Sequence variation at the interface between a nanobody and a bacterial protein

The target is a bacterial Type I restriction enzyme R protein N-terminal domain-containing protein.

Target sequence: MTHETLFDPIRKKDVPATPEEHVRQATVRYLLDVVKVPEHLIAVEFPLSSIDVKTADRVDIMVHNFRAGAPLNKPWLLVECKAPGEYTWPVLQQQLNKYLQILTPNYVMLALGDCVRYFELDSVMRRFKKIECLPAFE

Starting nanobody binder, numbered sequentially along its chain: QLQLVESGGGLVQAGGSMRLSCAASGSIVLSEMGWHRQAPGKQRELVAAIYGTETNYDDSVKGRFTISRDNTKNTVYLQMNSLKVEDTAVYYCARKLYLYSNKLYWGQGTQVTVSS

In silico complex, binder last:
């Protein structure tokens, strides 16, 4: 356990440097620097109550869709962050399934530290299929 | 677990080129990766580092060495051009699991020898 902090460039504040926060902040930097997502489209710790008032769930990272008028529940990307050793696959899948009842993202990213998985919505089959990387933004 | 395997070292004449590779045993997408070198009788020193698209080089290698990464192969490269005798060293791949992590993971090293 550390008392150190990390700067969150999206929320513009210092946050505690927990193992999961390291993964979250590294993922934010990846989205900004490699995928080239515009900063204003990234939300960190996004409250799902903004879409469904009956839930207190928060999503680790969400990238809004850039198209004008895009619904809040159809983001470009949904990211779930976990530190190594702090998840099991069945529990992670249950969490994702819960979010996917509310959100319909084009892409899902699992940022698990030394394991990263990507999925794309197959609109014909109406399910997610594994892909090797995120496409370039736009 | 977090293994790093270097390859590509060997003997090369001064002025020549060489490419080192470092294969990681897991996703490097979120990691800072780097190359260090240790010449005989000297301390190990940073040569180059990469995080995302940001790179950092020691002054002695700027313009001659290029670090790059392939996230789909979990591999980091060091392209070394215009090699000098003073570049002779054991080159080590290094990994920080995340940016600002205080723990480094090291490969076993690969020898680069530059002859005049």
């Amino acid at each position: 356990m550390t008392h150190e902090t990390l700067f969150d460039p999206i929320r513009k504040k210092d946050v505690p440097a927990t193992p999961e926060e390291h993964v979250r902040q590294a993922t934010v930097r990846y989205l900004l620097d490699v995928v080239k997502v515009p900063e204003h489209l990234i939300a960190v710790e996004f409250p799902l109550s903004s879409i469904d008032v009956k839930t207190a769930d928060r999503v680790d990272i969400m990238v809004h869709n850039f198209r004008a008028g895009a619904p809040l529940n159809k983001p470009w990307l949904l990211v779930e962050c976990k530190a190594p050793g702090e998840y099991t696959w069945p529990v992670l899948q249950q969490q994702l399934n819960k979010y996917l009842q509310i959100l319909t993202p084009n892409y899902v990213m699992l940022a698990l530290g030394d394991c990263v998985r990507y999925f794309e919505l197959d609109s014909v089959m109406r399910r997610f299929k594994k892909i090797e990387c995120l496409p370039a933004f736009e | 677990q977090l293994q790093l395997v270097e390859s590509g070292g060997g003997l090369v004449q001064a002025g020549g080129s060489m490419r080192l590779s470092c294969a990681a045993s897991g996703s490097i997408v979120l990691s800072e990766m780097g190359w260090h070198r240790q010449a005989p009788g000297k301390q190990r020193e940073l040569v180059a580092a990469i995080y995302g698209t940001e790179t950092n080089y020691d002054d002695s290698v700027k313009g001659r060495f290029t670090i790059s990464r392939d996230n789909t192969k979990n591999t980091v490269y060091l392209q070394m051009n215009s090699l000098k005798v003073e570049d002779t060293a054991v080159y080590y791949c290094a990994r920080k699991l995340y940016l600002y992590s205080n723990k480094l993971y090291w490969g076993q090293g690969t020898q680069v020898t530059v002859s005049s």

All structures and effects on binding described here are computed predictions, not laboratory measurements.

The first trial applies V29I+Y100G to the starting design, the initial template. In the binder, Val29 of CDR1 rests against target Tyr30, and Tyr100 of CDR3 against target Leu6. The variant is predicted to engage the target less strongly than the template, which is replaced only when a variant improves on it. No reliable bound structure emerges, so the cost could lie in the extra bulk at position 29, the missing ring at position 100, or both.

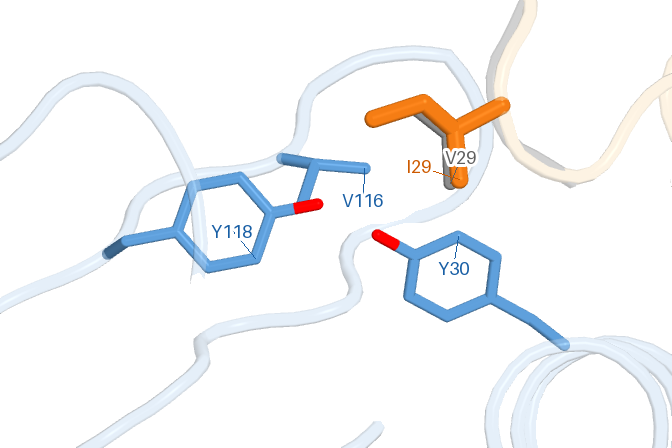
V29I, with the old side chain in gray, the new one in orange, and target Tyr30, Val116 and Tyr118 in blue. Only one of the repeated predictions is pictured each time, with dashes for its possible hydrogen bonds; the text follows the consensus of the predictions, so the two can differ.

The second trial makes L97R in CDR3, where the leucine lies against Asp114 in a target loop. With this mutation, the binder's predicted hold tightens, and the variant becomes the template. Arg97 forms a salt bridge with Asp114, and binder Arg95 gains one too. The likely benefit is that a carboxylate formerly beside a hydrocarbon now has two positive partners.

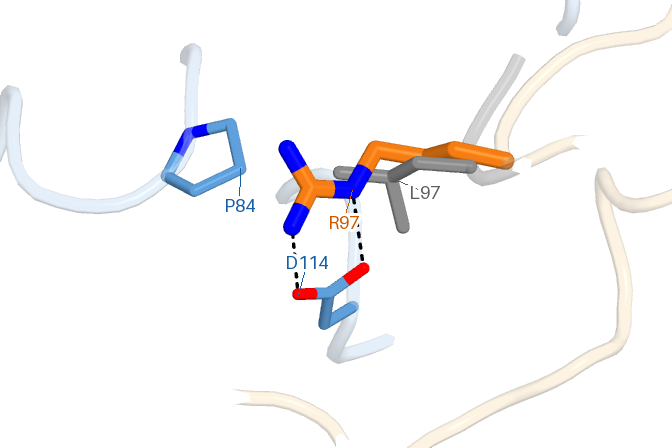
L97R beside target Pro84 and Asp114.

The third trial, R97L+Y100G, replaces the arginine paired with target Asp114 and the tyrosine now touching target Leu6 and Gln25. The combination is predicted to be highly detrimental to binding. No dependable complex is obtained. Restoring leucine undoes the preceding gain, and glycine may add to the loss by removing a packing surface and making CDR3 more flexible.

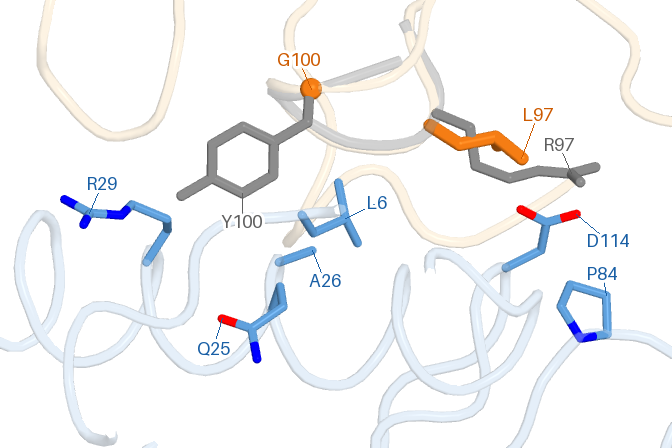
R97L+Y100G laid onto the template's pose, with target Leu6, Gln25 and Asp114.

The fourth trial, R95N+R97N, changes both CDR3 arginines that bridge to target Asp114. Carrying these mutations, the binder is severely impaired in predicted binding, and its position on the target is uncertain. Asparagine can form hydrogen bonds but is short and neutral, so it probably supplies neither the reach nor the charge that suits this aspartate.

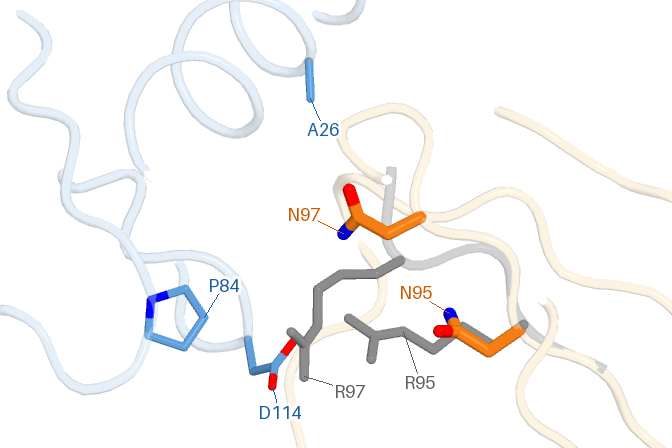
R95N+R97N laid onto the template's pose, with target Ala26, Pro84 and Asp114.

The fifth trial is S27G+Y51K. Ser27 in CDR1 shares a backbone-to-backbone hydrogen bond with target Asp114 and lies along Asp114, Cys115 and Val116, while Tyr51 in CDR2 hydrogen-bonds to the backbone of target Tyr30. The variant is expected to engage the target far less strongly than the template. Its contacts cannot be assigned, but glycine may loosen the backbone pairing, and lysine would bring a positive charge near target Arg29.

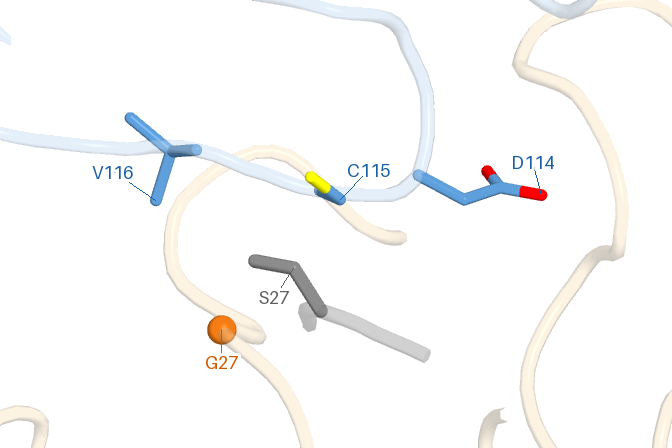
S27G beside target Asp114, Cys115 and Val116.

The sixth trial, S27G+Y51D, again removes the serine lying along the target's Asp114 loop, and puts an acid in place of the tyrosine bonded to target Tyr30. The modelled hold loosens greatly, leaving no trustworthy arrangement. Position 51 may prefer a ring to a charge of either sign, although the shared S27G could account for both results.

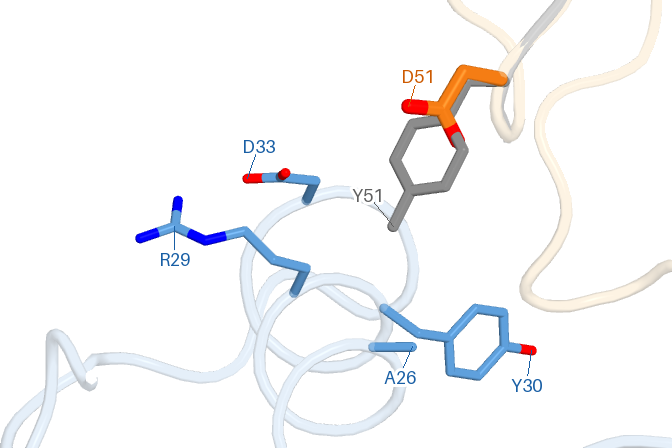
Y51D laid onto the template's pose, with target Arg29, Tyr30 and Asp33.

The seventh trial, R97H+Y100D, alters the binder's salt bridge to target Asp114 and its packing against target Leu6 and Gln25. The pair is predicted to be detrimental to binding, and the geometry is unresolved. A mostly neutral histidine is probably a poor substitute for arginine, and aspartate lacks the broad face of tyrosine.

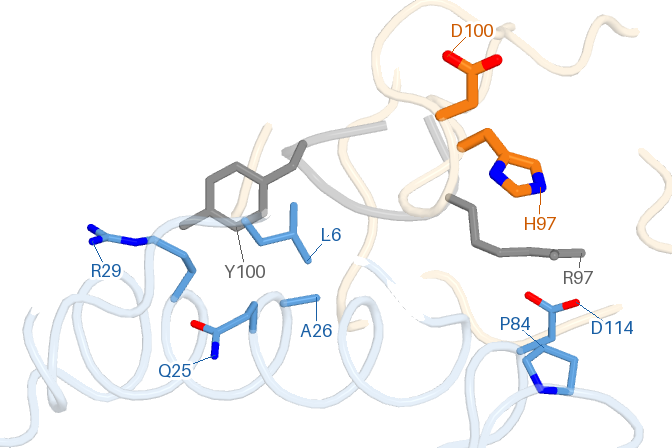
R97H+Y100D laid onto the template's pose, with target Leu6, Gln25 and Asp114.

The eighth trial makes R97K+Y98N in CDR3, where Arg97 pairs with target Asp114 and Tyr98 covers target His22, Val23, Ala26 and Gly113. Relative to the template, the binder is greatly impaired in computed binding. It cannot be placed reliably even though the positive charge is kept. Loss of the aromatic ring is a plausible cause, but lysine may also fail to reproduce the hydrogen bonding of arginine.

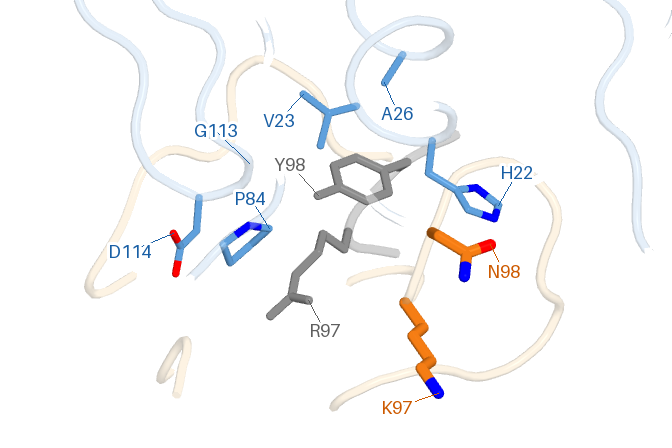
R97K+Y98N with target His22, Val23, Ala26, Gly113 and Asp114.

The ninth trial makes S27R alone, at the serine that runs beside target Asp114, Cys115 and Val116. This variant is predicted to engage the target much less strongly than the template, and yields no credible complex. Because the two backbones meet here, there is probably too little room for a long, charged side chain.

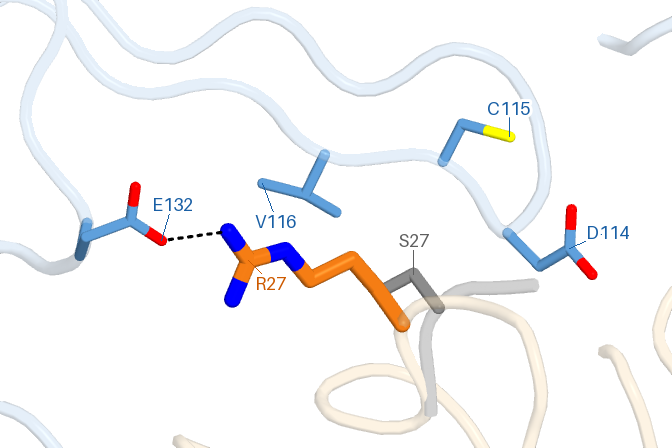
S27R beside target Asp114, Cys115, Val116 and Glu132.

The tenth trial is E54K+N102K. Neither Glu54 in CDR2 nor Asn102 in CDR3 has a consistent target contact in the template, although in the starting design Glu54 pairs with target Arg29 while lying near Asp33. With these mutations, the predicted hold tightens greatly, and both pass into the template. Lys54 forms a salt bridge with target Asp33, whereas Lys102 finds no lasting partner. Charge reversal beside an acid is the more evident explanation, but neither mutation is tested alone.

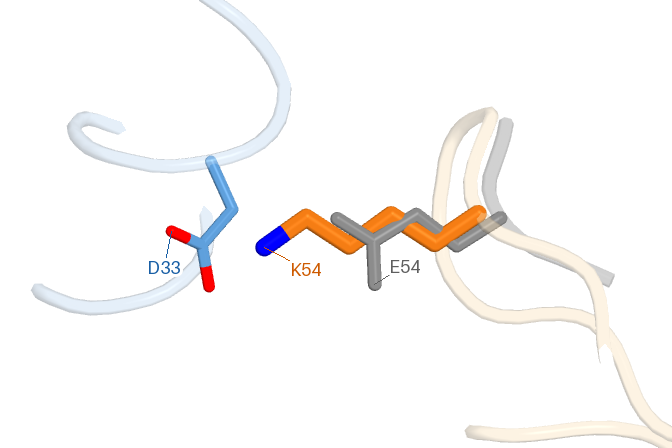
E54K beside target Asp33.

The eleventh trial, K54H+Y100R, replaces the lysine paired with target Asp33 and a tyrosine that now only grazes target Leu6. Together, the mutations are predicted to be detrimental to binding. His54 merely brushes Asp33, and Arg100 sits near target Arg29; target Val116 also exchanges contact with binder Val29 for contact with Ser27. The lost salt bridge and the neighbouring positive charges may both contribute.

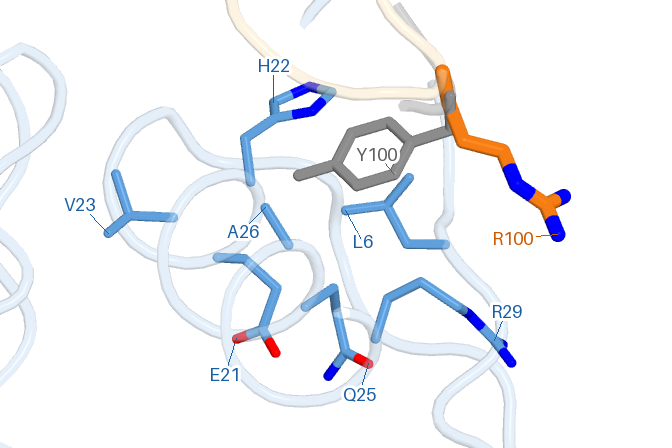
Y100R with target Leu6, His22, Gln25 and Arg29.

The twelfth trial is L30F+Y100G. Leu30 in CDR1 nestles among target Ala26, Tyr30 and Val116, while binder Tyr100 lightly touches target Leu6. Carrying the pair, the binder is severely impaired in predicted binding. Phe30 additionally reaches target Thr27, Met109 and Ala111, and Gly100 has no stable contact. Elsewhere the binder loses the Tyr51 hydrogen bond, the Lys54 salt bridge and the packing of Tyr98 against target Val23. The larger ring may displace the binder, so that local gains cost interactions further away, though the glycine could also be responsible.

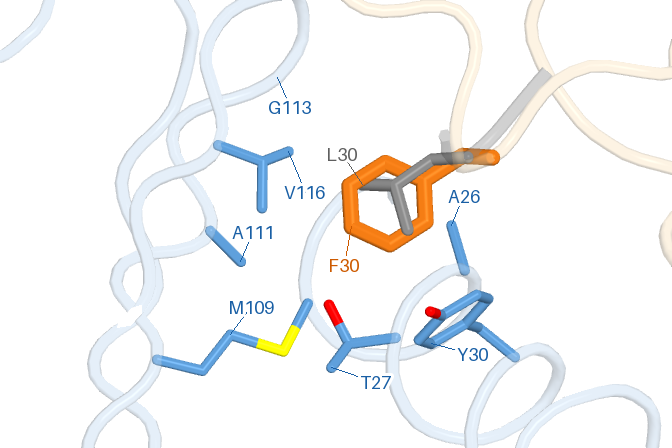
L30F among target Ala26, Thr27, Tyr30, Met109, Ala111 and Val116.

The thirteenth trial, Y51W+L99P, changes the tyrosine bonded to the backbone of target Tyr30 and a CDR3 leucine in marginal contact with target Arg29. The variant is predicted to engage the target far more strongly and becomes the template. Trp51 spreads over Arg29, Tyr30, Asp33 and Val34 of the target helix and hydrogen-bonds to Asp33, while Pro99 meets Ala26 and Arg29. Binder Ser27 and Leu30 gain contact with target Val116 and Thr27, respectively, although Lys54 loses its salt bridge and Tyr98 leaves target Gly113. The broader ring and a proline-stiffened loop may together outweigh these losses.

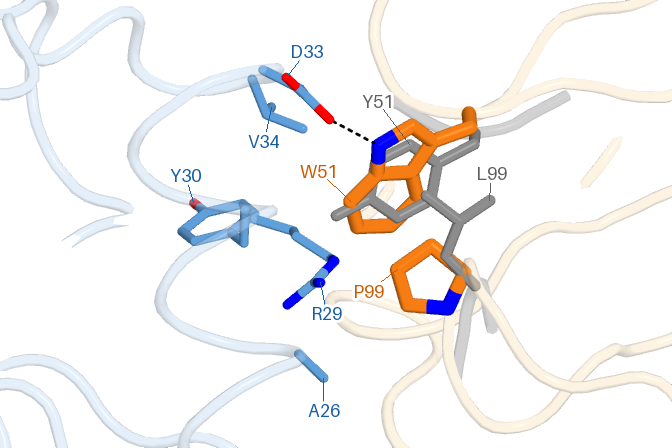
Y51W+L99P with target Ala26, Arg29, Tyr30, Asp33 and Val34.

The fourteenth trial makes G26I+L30D in CDR1, where Gly26 skims target Asp114 and Leu30 sits against target Ala26, Thr27 and Tyr30. The computed hold loosens sharply, with no well-defined binding mode. Burying a carboxylate on this largely nonpolar patch would be costly, and isoleucine may not accept a backbone shape that glycine allows.

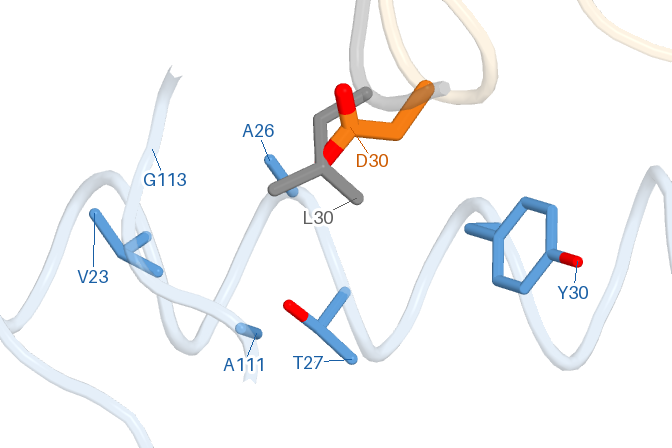
L30D laid onto the template's pose, with target Ala26, Thr27 and Tyr30.

The fifteenth trial is W51F+Y100F. Binder Trp51 covers target Arg29, Tyr30, Asp33 and Val34, and Tyr100 now contacts target Leu6, His22, Gln25, Ala26 and Arg29, hydrogen-bonding to both the backbone and side chain of His22. The mutations are predicted to be detrimental to binding. Phe51 retains only Arg29, and Phe100 only Leu6 and Arg29. Binder Thr53 gains hydrogen bonds to target Asp33, Leu30 shifts from target Tyr30 to Val116, and Pro99 parts from Arg29. An aromatic ring alone therefore seems insufficient at one or both positions.

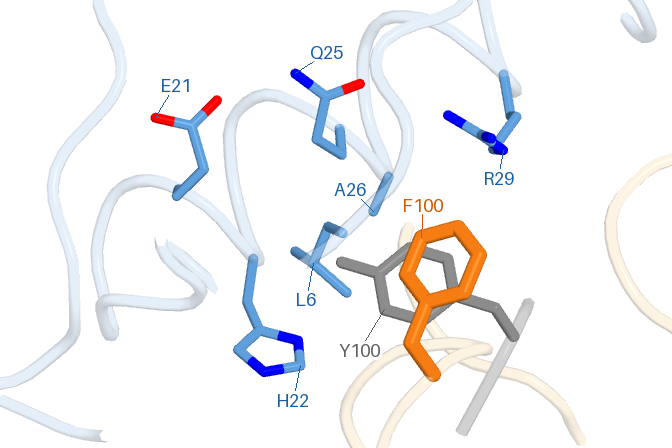
Y100F with target Leu6, His22, Gln25, Ala26 and Arg29.

The sixteenth trial, Y100E, changes only the tyrosine that spans target Leu6 and the helix from His22 to Arg29. The binder is impaired in predicted binding relative to the template. Glu100 still touches Leu6 and hydrogen-bonds to His22, but forms no salt bridge with Arg29. Binder Leu30 loses its packing against target Tyr30, as does Trp51 against Asp33 and Val34, which suggests that the tyrosine helps seat the binder along the whole helix.

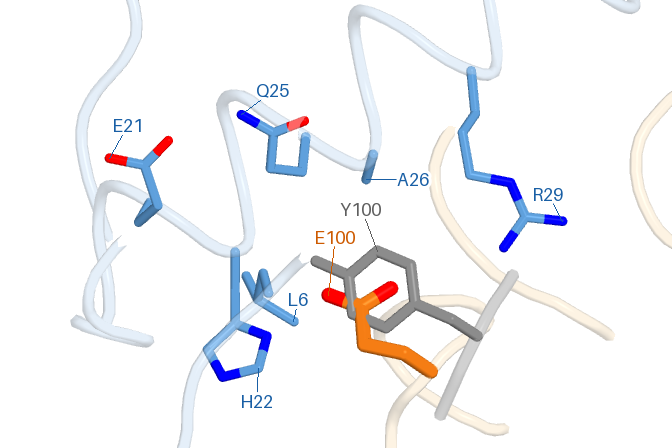
Y100E with target Leu6, His22, Gln25, Ala26 and Arg29.

The seventeenth trial, L30Y+W51A, enlarges the leucine facing target Ala26, Thr27 and Tyr30 and truncates the tryptophan lying over Arg29, Tyr30, Asp33 and Val34. The variant is expected to engage the target far less strongly than the template, and no convincing complex results. Alanine cannot cover the same surface, and tyrosine may crowd position 30, as phenylalanine possibly does.

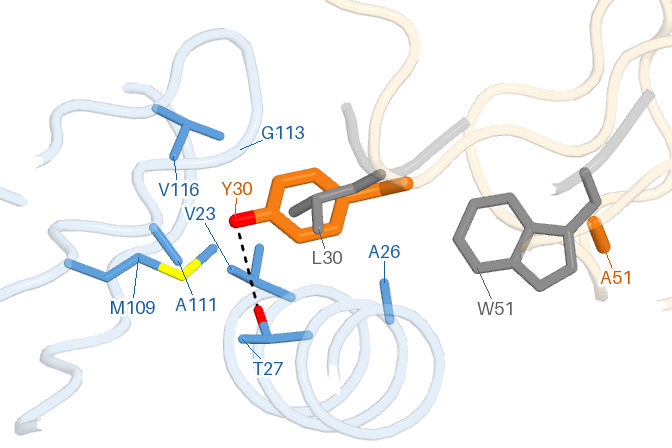
L30Y+W51A with target Val23, Ala26, Thr27, Met109, Ala111 and Val116.

The best design overall is that of the thirteenth trial, which carries Y51W+E54K+L97R+L99P+N102K. Its interface is confidently modelled, and its predicted binding is far better than that of the starting design.

Final sequence: QLQLVESGGGLVQAGGSMRLSCAASGSIVLSEMGWHRQAPGKQRELVAAIWGTKTNYDDSVKGRFTISRDNTKNTVYLQMNSLKVEDTAVYYCARKRYPYSKKLYWGQGTQVTVSS

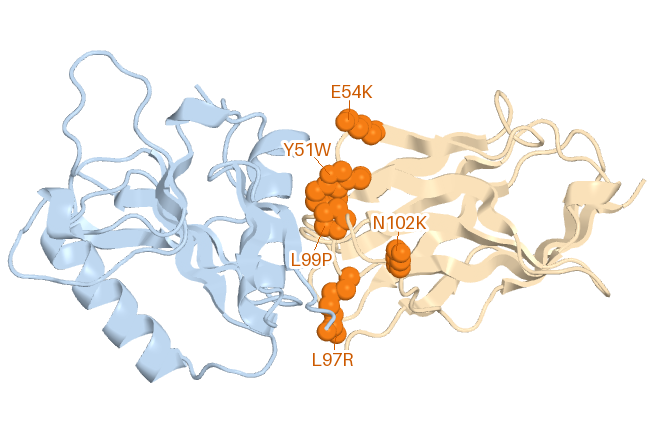
The final complex, with the target in pale blue, the binder in pale orange and the side chains that differ from the start as orange spheres.

The predictions favor a binder that holds both the target's Asp114 loop and its helix from His22 to Val34. At the loop, they favor arginines at binder positions 95 and 97 and a small serine at 27 that lets the backbones pair, with framework Leu2 alongside. Along the helix, they favor moderately sized aliphatic residues at binder positions 29 and 30, tyrosine at 98, and rings able to hydrogen-bond at 51 and 100, namely tryptophan and tyrosine. Pro99 is supported only in company with Trp51, and Lys54 and Lys102 only as a pair, with neither lysine keeping a steady contact in the final complex.

Single mutations argue against arginine at binder position 27, leucine at 97 and glutamate at 100. With less certainty, because the mutations come in pairs, the predictions also disfavor a charge or a large ring at 30, a small or charged residue at 51, an acid at 54 near target Asp33, and a base at 100 near target Arg29.